Q: How does a small protein grip a surface where tyrosine rings and a methionine lie among lysines and arginines?

A: It has to cover the nonpolar patches while leaving the charges either paired or in water. That is the problem at this site on a GyrI-like small molecule binding domain-containing protein. All structures and binding outcomes discussed here are computed, not measured.

Q: The target's sequence is: MDEMNMHEGLDYKIKEGIPKISDMPMQQVVSIDVIGDPNTETSKLMKPLYTAAYGVRKIYKANGHVFKVDKLRGRWPQINMVKNKSDWIGTYALPLPNDVTNLPTSGQDIDNVKLEQWQYGKVAYILHVGSYANEGKTIEILLDYISSNGMKIIENSHEEIYLSDPTKTDRDKLKTIILYRICPK

The starting minibinder, 70 residues long, is: MEYDAILRVRRLGGKLKVEFYLRDPDSDNLELITAFDFDDLDDEDIDDLIDHFRSAFDAIFDNFEFEEIE

Backbone model:
Amino acid sequence: MDEMNMHEGLDYKIKEGIPKISDMPMQQVVSIDVIGDPNTETSKLMKPLYTAAYGVRKIYKANGHVFKVDKLRGRWPQINMVKNKSDWIGTYALPLPNDVTNLPTSGQDIDNVKLEQWQYGKVAYILHVGSYANEGKTIEILLDYISSNGMKIIENSHEEIYLSDPTKTDRDKLKTIILYRICPK
Amino acid sequence: MEYDAILRVRRLGGKLKVEFYLRDPDSDNLELITAFDFDDLDDEDIDDLIDHFRSAFDAIFDNFEFEEIE
């Protein structure tokens, strides 16, 4: 049985602080919109989002096809930077197998969850280790790398992928991929 | 306003119970913001789900605490 790969084109083991350009295929996801301050809103969205993703996994497993629910992705358009956090708009998503066509019905808990396709193509990404408060320096490295390669970011394509640290439990090992879709200057 | 974020989880034979709290750093008052559960999970799914929440919440919140309770 071939393992399904929900992060084709990304190297989750990329060395900290070393940016890379890659090609990523289109990715089927289950997603839910975040409206408002992520600090107050995120916890409310985890039940419906993960209920949908694990509902699909249960159906696949019942049909003899096992997949692991891959890492959570968050899209935070850069337009947010000129807004109060209470006005932020973002999206959380979990990758699903590309042959999923419907989400399982689970009543009211998934009304705001949607099945959609995320387009990627050419991307640039970097691994950040540490708190989000220190992301600015890591983002500068990535943006300089993109520019030095004759590329520019697609506006409002800021995406984060929240990795666990399989070798450490300490918070200073928190790992986040920062990703932008890119195109030629 | 800055808060400490606390995630408490409990395993109950094929279920994962989740509680999310905010704690006011000035008063030390703990407020339950949301509670939910997941059913029909095997141990591997429960482990993976806890890892998802810890990874995401550690990244999102400046002051995050995790506790698994019996």

How do they meet?

A: Mainly through the binder's first helix and third strand, with help from its second strand and loops. Each round edits the parent sequence, meaning the best binder so far.

Q: What happens in the first round, with p.Leu49Tyr/p.Ser55Thr?

A: The design is predicted to bind much worse. In the parent's helix, Leu49 rests against target Tyr50 and Tyr54, and Ser55 hydrogen-bonds to the backbone of target Ser164. The variant has no reliable placement on the target, and the two edits cannot be judged separately.

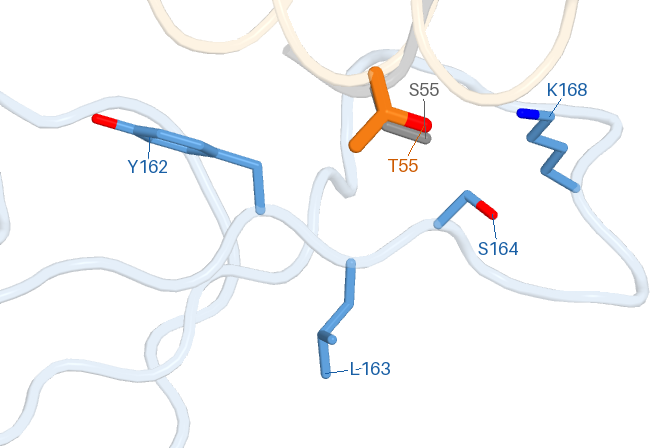
Binder edit p.Ser55Thr is shown near target Tyr162, Leu163 and Ser164, with the old side chain gray, the new one orange and target residues blue. Each close-up shows one of several predicted models, with close polar atoms joined by dashes; the text counts only contacts that most of the models share.

Q: What about p.Asp48Met/p.Ala59Leu/p.Phe61His?

A: The modelled interaction gets far weaker. Binder Met48 lies against target Tyr54, Arg57 and Lys68, but lacks the aspartate's salt bridge to Lys68. Binder Leu59 now reaches target Tyr132, and His61, in the following loop, adds hydrogen bonds to target Asn39 and Arg171. Meanwhile, binder Ile60 leaves target Tyr92. The lost charge pair and disturbed packing may outweigh the additions.

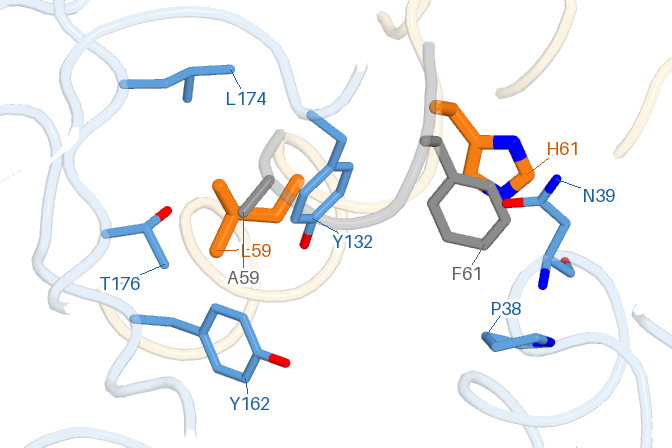
Edits p.Ala59Leu/p.Phe61His appear with target Asn39, Tyr132, Tyr162 and Leu174.

Q: And p.Asp45Gln/p.Ser55Thr/p.Phe61Thr?

A: Predicted binding is much worse. The parent's Asp45, in the helix, pairs with target Arg57, while its Ser55 and Phe61 meet target Ser164 and Asn39, respectively. No trustworthy bound arrangement emerges to show what the replacements do.

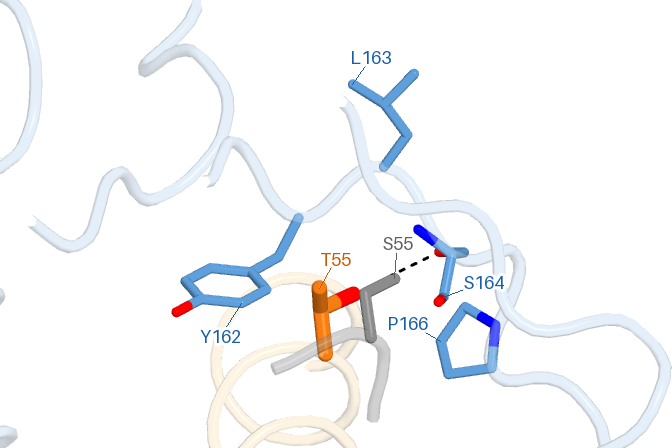
Edit p.Ser55Thr is drawn beside target Tyr162, Leu163, Ser164 and Pro166.

Q: How does p.Phe36Ser/p.Asp45Tyr/p.Ala56Arg fare?

A: It is predicted to bind far worse. It removes both the third-strand ring that lies against target Lys47 and the acid that pairs with target Arg57. It also puts a long cation where binder Ala56 only grazes target Leu72 and Tyr162. Any of these could hurt, but the modelled complex is too uncertain to say which.

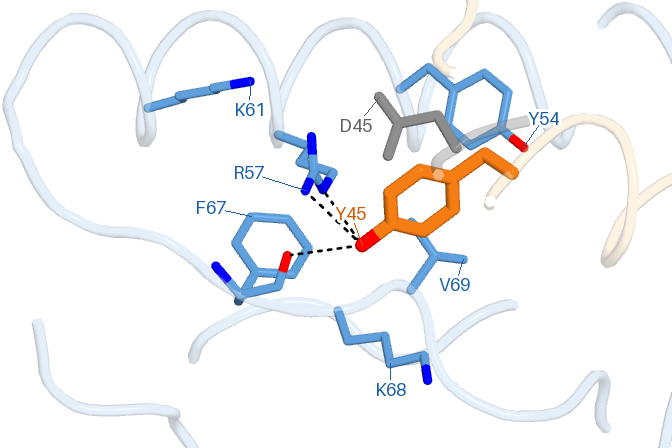
Edit p.Asp45Tyr appears with target Tyr54, Arg57, Lys61 and Lys68.

Q: What does p.His52Trp do?

A: It makes the modelled interaction much weaker. From the middle of the helix, binder His52 hydrogen-bonds to target Tyr50 and the backbone of target Val69 and Asp70. The variant cannot be placed with confidence; plausibly the indole is too bulky and cannot reproduce those bonds.

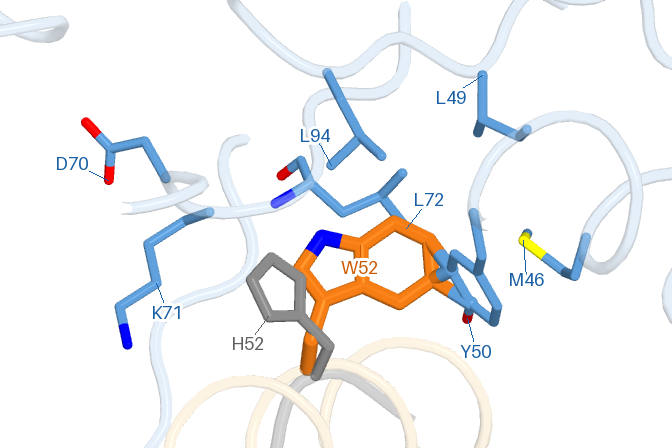
Edit p.His52Trp is shown among target Tyr50, Asp70, Lys71 and Leu72.

Q: And the round with p.Asp45Asn?

A: The binder is predicted to bind much worse. Its Asp45 touches target Tyr54 and forms a salt bridge with target Arg57. Asparagine has nearly the same shape without the charge, which suggests that the charge matters, although there is no dependable structure of the new contacts.

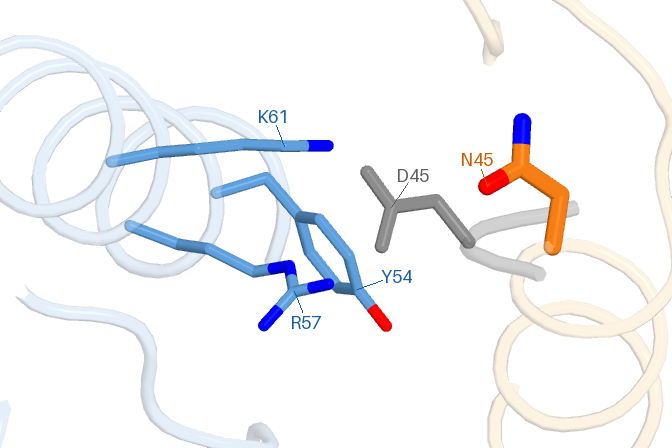
Edit p.Asp45Asn is overlaid on the parent's pose beside target Tyr54, Arg57 and Lys61.

Q: What comes of p.Asp45Asn/p.Asp48Ser/p.Ser55Thr?

A: A far weaker modelled interaction. The binder gives up the acids that pair with target Arg57 and Lys68, alters its contact point with target Ser164, and finds no convincing pose. Since p.Asp45Asn alone is so damaging, this says little about the other edits.

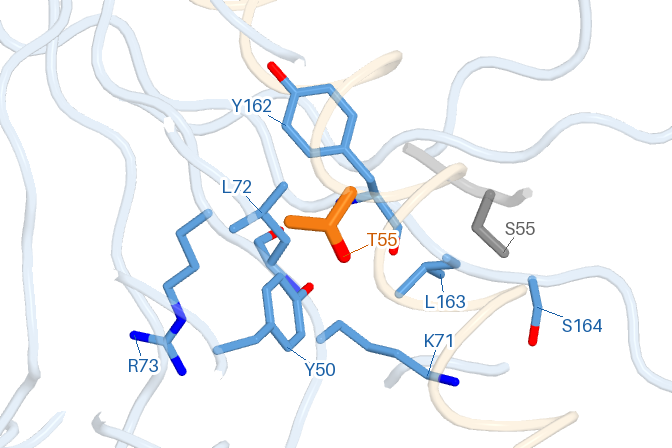
Edit p.Ser55Thr is overlaid on the parent's pose near target Lys71, Tyr162, Leu163 and Ser164.

Q: What about p.Asp45Ile?

A: It is predicted to bind worse. Binder Ile45 still touches target Tyr54 and Arg57 but cannot form the salt bridge, and binder Ser55 loses its hydrogen bond to target Ser164. This again points to the charge. Nonpolar packing may compensate in part, which could be why isoleucine costs less than asparagine.

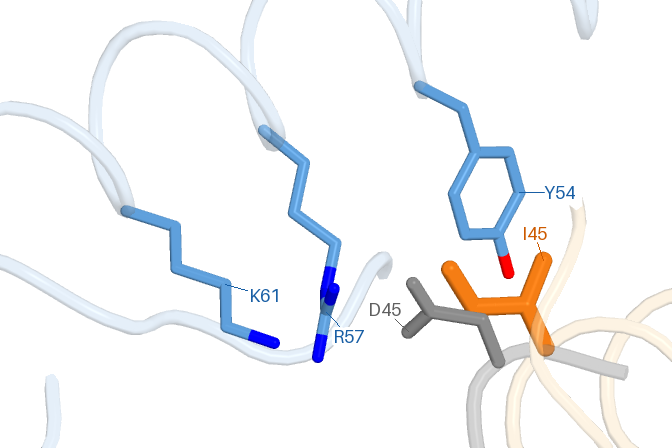
Edit p.Asp45Ile is drawn with target Tyr54, Arg57 and Lys61.

Q: How does p.Ala56Leu/p.Ile60Asp turn out?

A: The modelled interaction gets much weaker. Binder Leu56 reaches target Thr42, Met46 and Leu72, while binder position 60 leaves target Tyr92 and Tyr162 for Asn39. The whole binder shifts, breaking its third strand's backbone hydrogen bond to target Lys47. Extra bulk at 56, a carboxylate poorly suited to an aromatic patch, or both may drive the move.

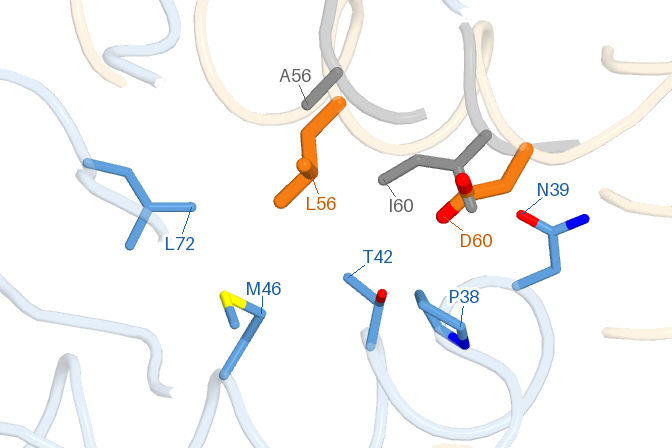
Edits p.Ala56Leu/p.Ile60Asp appear near target Asn39, Thr42, Met46 and Leu72, with the old binder superimposed on the new pose.

Q: And p.Asp58Ser/p.Ala59Asn?

A: This design is predicted to bind better and becomes the parent sequence. Near the helix's end, binder Asn59 keeps alanine's contact with target Tyr162 and adds a hydrogen bond to target Ser164. Binder Ser58 only brushes target Leu174, where the aspartate rested. Elsewhere, the binder gains contact with target Thr40, Thr51 and Pro166, though its Ile60 leaves target Tyr92. The new bond may help, as may removing a charge from beside a leucine, but neither edit is tested alone.

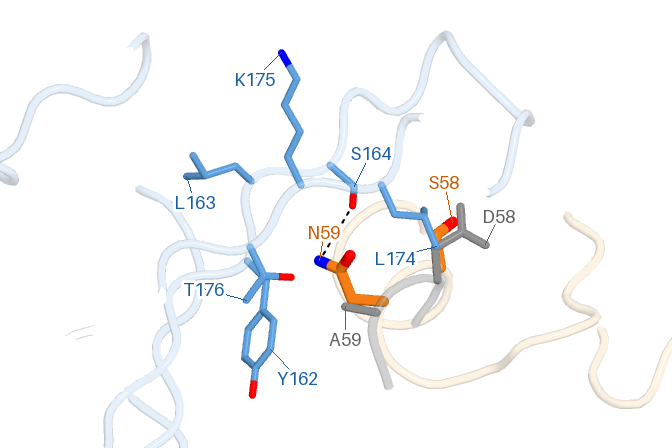
Edits p.Asp58Ser/p.Ala59Asn are shown with target Tyr162, Ser164, Leu174 and Thr176.

Q: What happens with p.Glu44Leu/p.Arg54Leu/p.Phe61Tyr?

A: The modelled interaction gets weaker. In the new parent's helix, Glu44 pairs with target Arg57 and Arg54 hydrogen-bonds to the backbone of target Pro166; neither leucine finds a lasting partner. Binder Tyr61 adds a hydrogen bond to the backbone of target Asn39, but binder Asn59 loses its bond to target Ser164. The polar losses probably dominate.

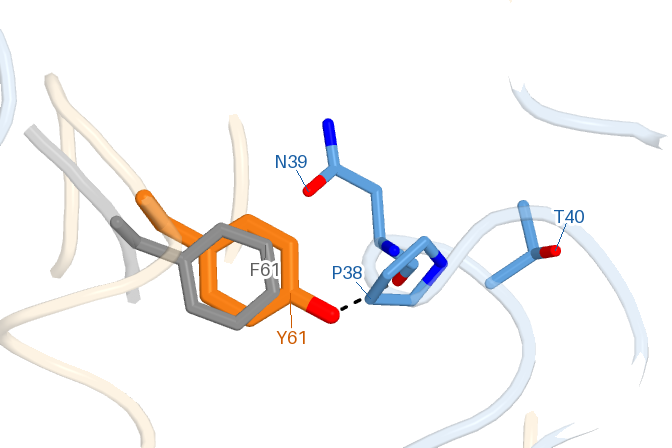
Edit p.Phe61Tyr appears beside target Pro38, Asn39 and Thr40.

Q: What is the effect of p.Asp48Lys?

A: Predicted binding is far worse. Binder Asp48 lies against target Tyr54 in this parent, whereas lysine hardly reaches it. Contacts elsewhere are both gained and lost, and do not explain so large a drop. Repulsion from nearby target Arg57 and Lys68 is a reasonable guess.

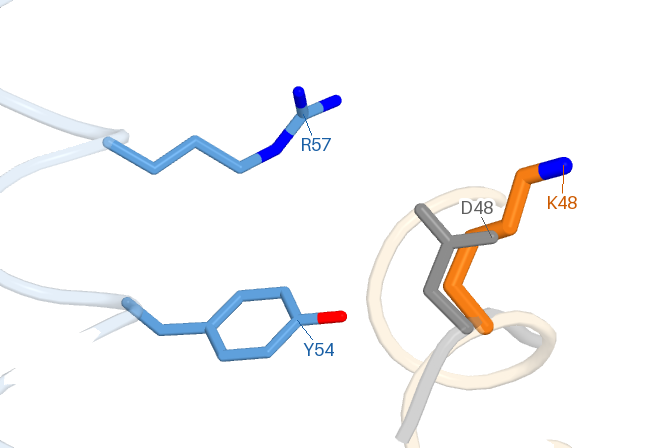
Edit p.Asp48Lys is drawn with target Tyr54 and Arg57.

Q: And p.Leu22Ile/p.Asp40Arg/p.Asp62Ser?

A: That variant is predicted to bind worse. On the binder's second strand, Ile22 touches target Thr40 just as leucine does. The two loop edits, however, remove salt bridges from binder Asp40 to target Lys58 and from binder Asp62 to target Arg171, which seems the likelier cause.

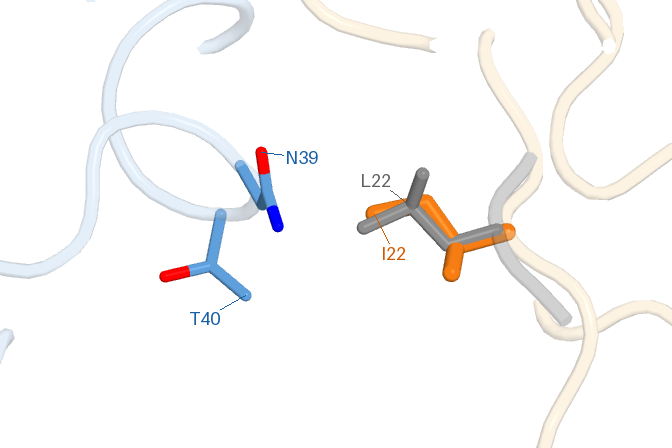
Edit p.Leu22Ile is shown next to target Asn39 and Thr40.

Q: What about p.Asp37Glu/p.His52Asn/p.Ile60Leu?

A: The modelled interaction gets stronger, so all three edits join the parent sequence. Binder Glu37 keeps the hydrogen bond to target Lys47, which uses the strand's backbone. Binder Asn52 preserves histidine's bonds to target Tyr50 and the Val69 backbone, and adds one to the target's Asp70 backbone. Binder Leu60 settles against target Tyr92 and Tyr162, where isoleucine had been meeting target Asn39 and Thr42. Binder Asp48 also gains hydrogen bonding to target Tyr54. A compact amide and a differently branched hydrocarbon may each fit better, but the credit cannot be divided.

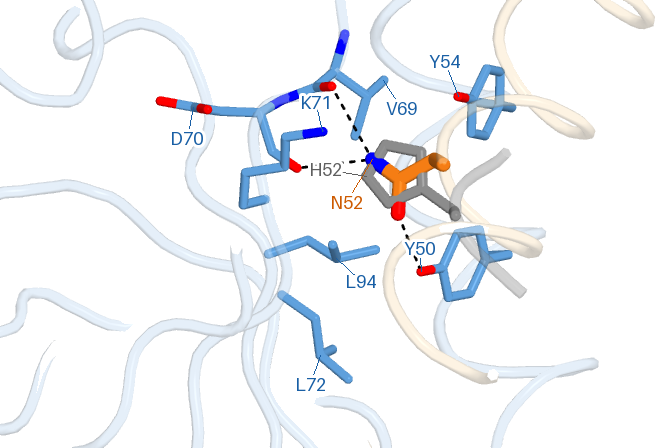
Edit p.His52Asn appears among target Tyr50, Val69, Asp70 and Lys71.

Q: How does p.Phe36Tyr/p.Asp48Asn/p.Arg54Phe fare?

A: Predicted binding is essentially unchanged, and the parent sequence stays. Binder Tyr36 still lies against target Lys47. Binder Asn48 retains hydrogen bonds to target Tyr54 and Val69 but forfeits this parent's salt bridges to target Arg57 and Lys68. Binder Phe54 spreads beyond target Pro166 onto Ser164, Asp165 and Lys173, so gains and losses may cancel.

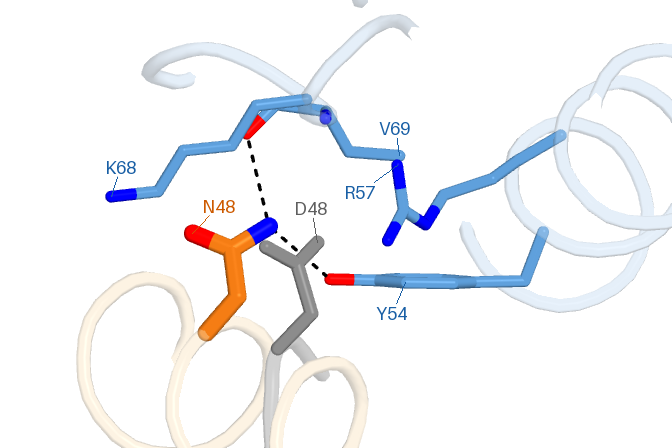
Edit p.Asp48Asn is drawn with target Tyr54, Arg57, Lys68 and Val69.

Q: What comes of p.Asn52Tyr/p.Ser58Tyr?

A: The design is predicted to bind much worse. Large rings replace binder Asn52, with its bonds to target Tyr50, Val69 and Asp70, and binder Ser58, which only skims the target around Ser164 and Leu174. Their placement is unresolved. Crowding at 52 would agree with the tryptophan result, though position 58 may contribute.

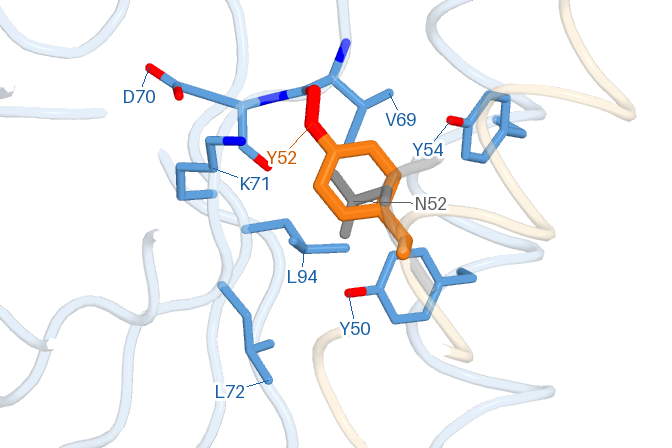
Edit p.Asn52Tyr is shown among target Tyr50, Val69, Asp70 and Leu72.

Q: And p.Ser55Ile?

A: The modelled interaction gets stronger, and the edit is kept. Binder Ser55 hydrogen-bonds to target Lys71 and the Ser164 backbone; isoleucine instead nestles against target Lys71, Leu163 and Ser164. Binder Asn59 also loses a bond to that backbone. Covering nonpolar surface here appears to be worth more than hydrogen bonds that water could supply instead.

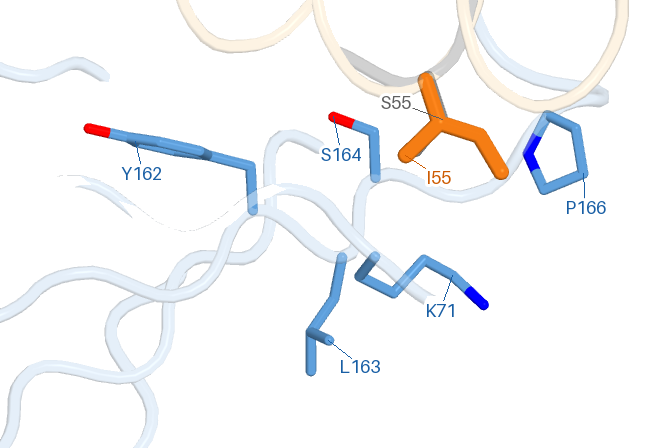
Edit p.Ser55Ile appears with target Lys71, Leu163 and Ser164.

Q: Which design is best overall?

A: The one carrying p.Asp37Glu/p.His52Asn/p.Ser55Ile/p.Asp58Ser/p.Ala59Asn/p.Ile60Leu, which is predicted to bind far better than the start, with a confidently modelled interface. Its sequence is: MEYDAILRVRRLGGKLKVEFYLRDPDSDNLELITAFEFDDLDDEDIDDLIDNFRIAFSNLFDNFEFEEIE

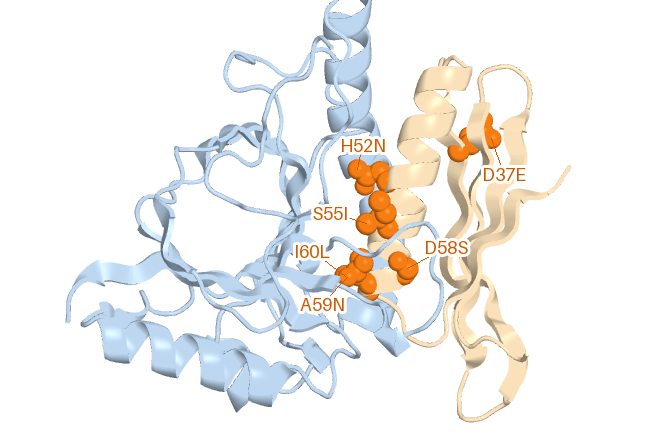
The whole final complex shows the target in pale blue and the binder in pale orange, with side chains that differ from the start as orange spheres.

Q: So what does this target want from a binder?

A: The predictions favor a nonpolar core bordered by acids. Binder Phe36, Phe38, Leu49, Phe53 and Phe57 cover the target helix from Ser43 to Tyr54, though none is tested alone. Isoleucine suits binder position 55, and the best design has a small Ala56 against target Leu72 and Leu60 against target Tyr92 and Tyr162.

Acids at binder positions 40, 42, 44, 45, 48 and 51 meet target Arg57, Lys58, Lys61 and Lys68. The evidence is clearest for Asp45; an amide at 48 is tolerated alongside other edits. The favored designs also use compact hydrogen-bonding residues: binder Asn52 for target Tyr50 and the nearby loop backbone, and binder Ser58 and Asn59 for target Ser164.

The predictions argue against neutralizing binder position 45, a positive charge at 48 and a large ring at 52. Less certainly, because the edits come in groups, they discourage removing the loop acids or combining bulk at 56 with an acid at 60.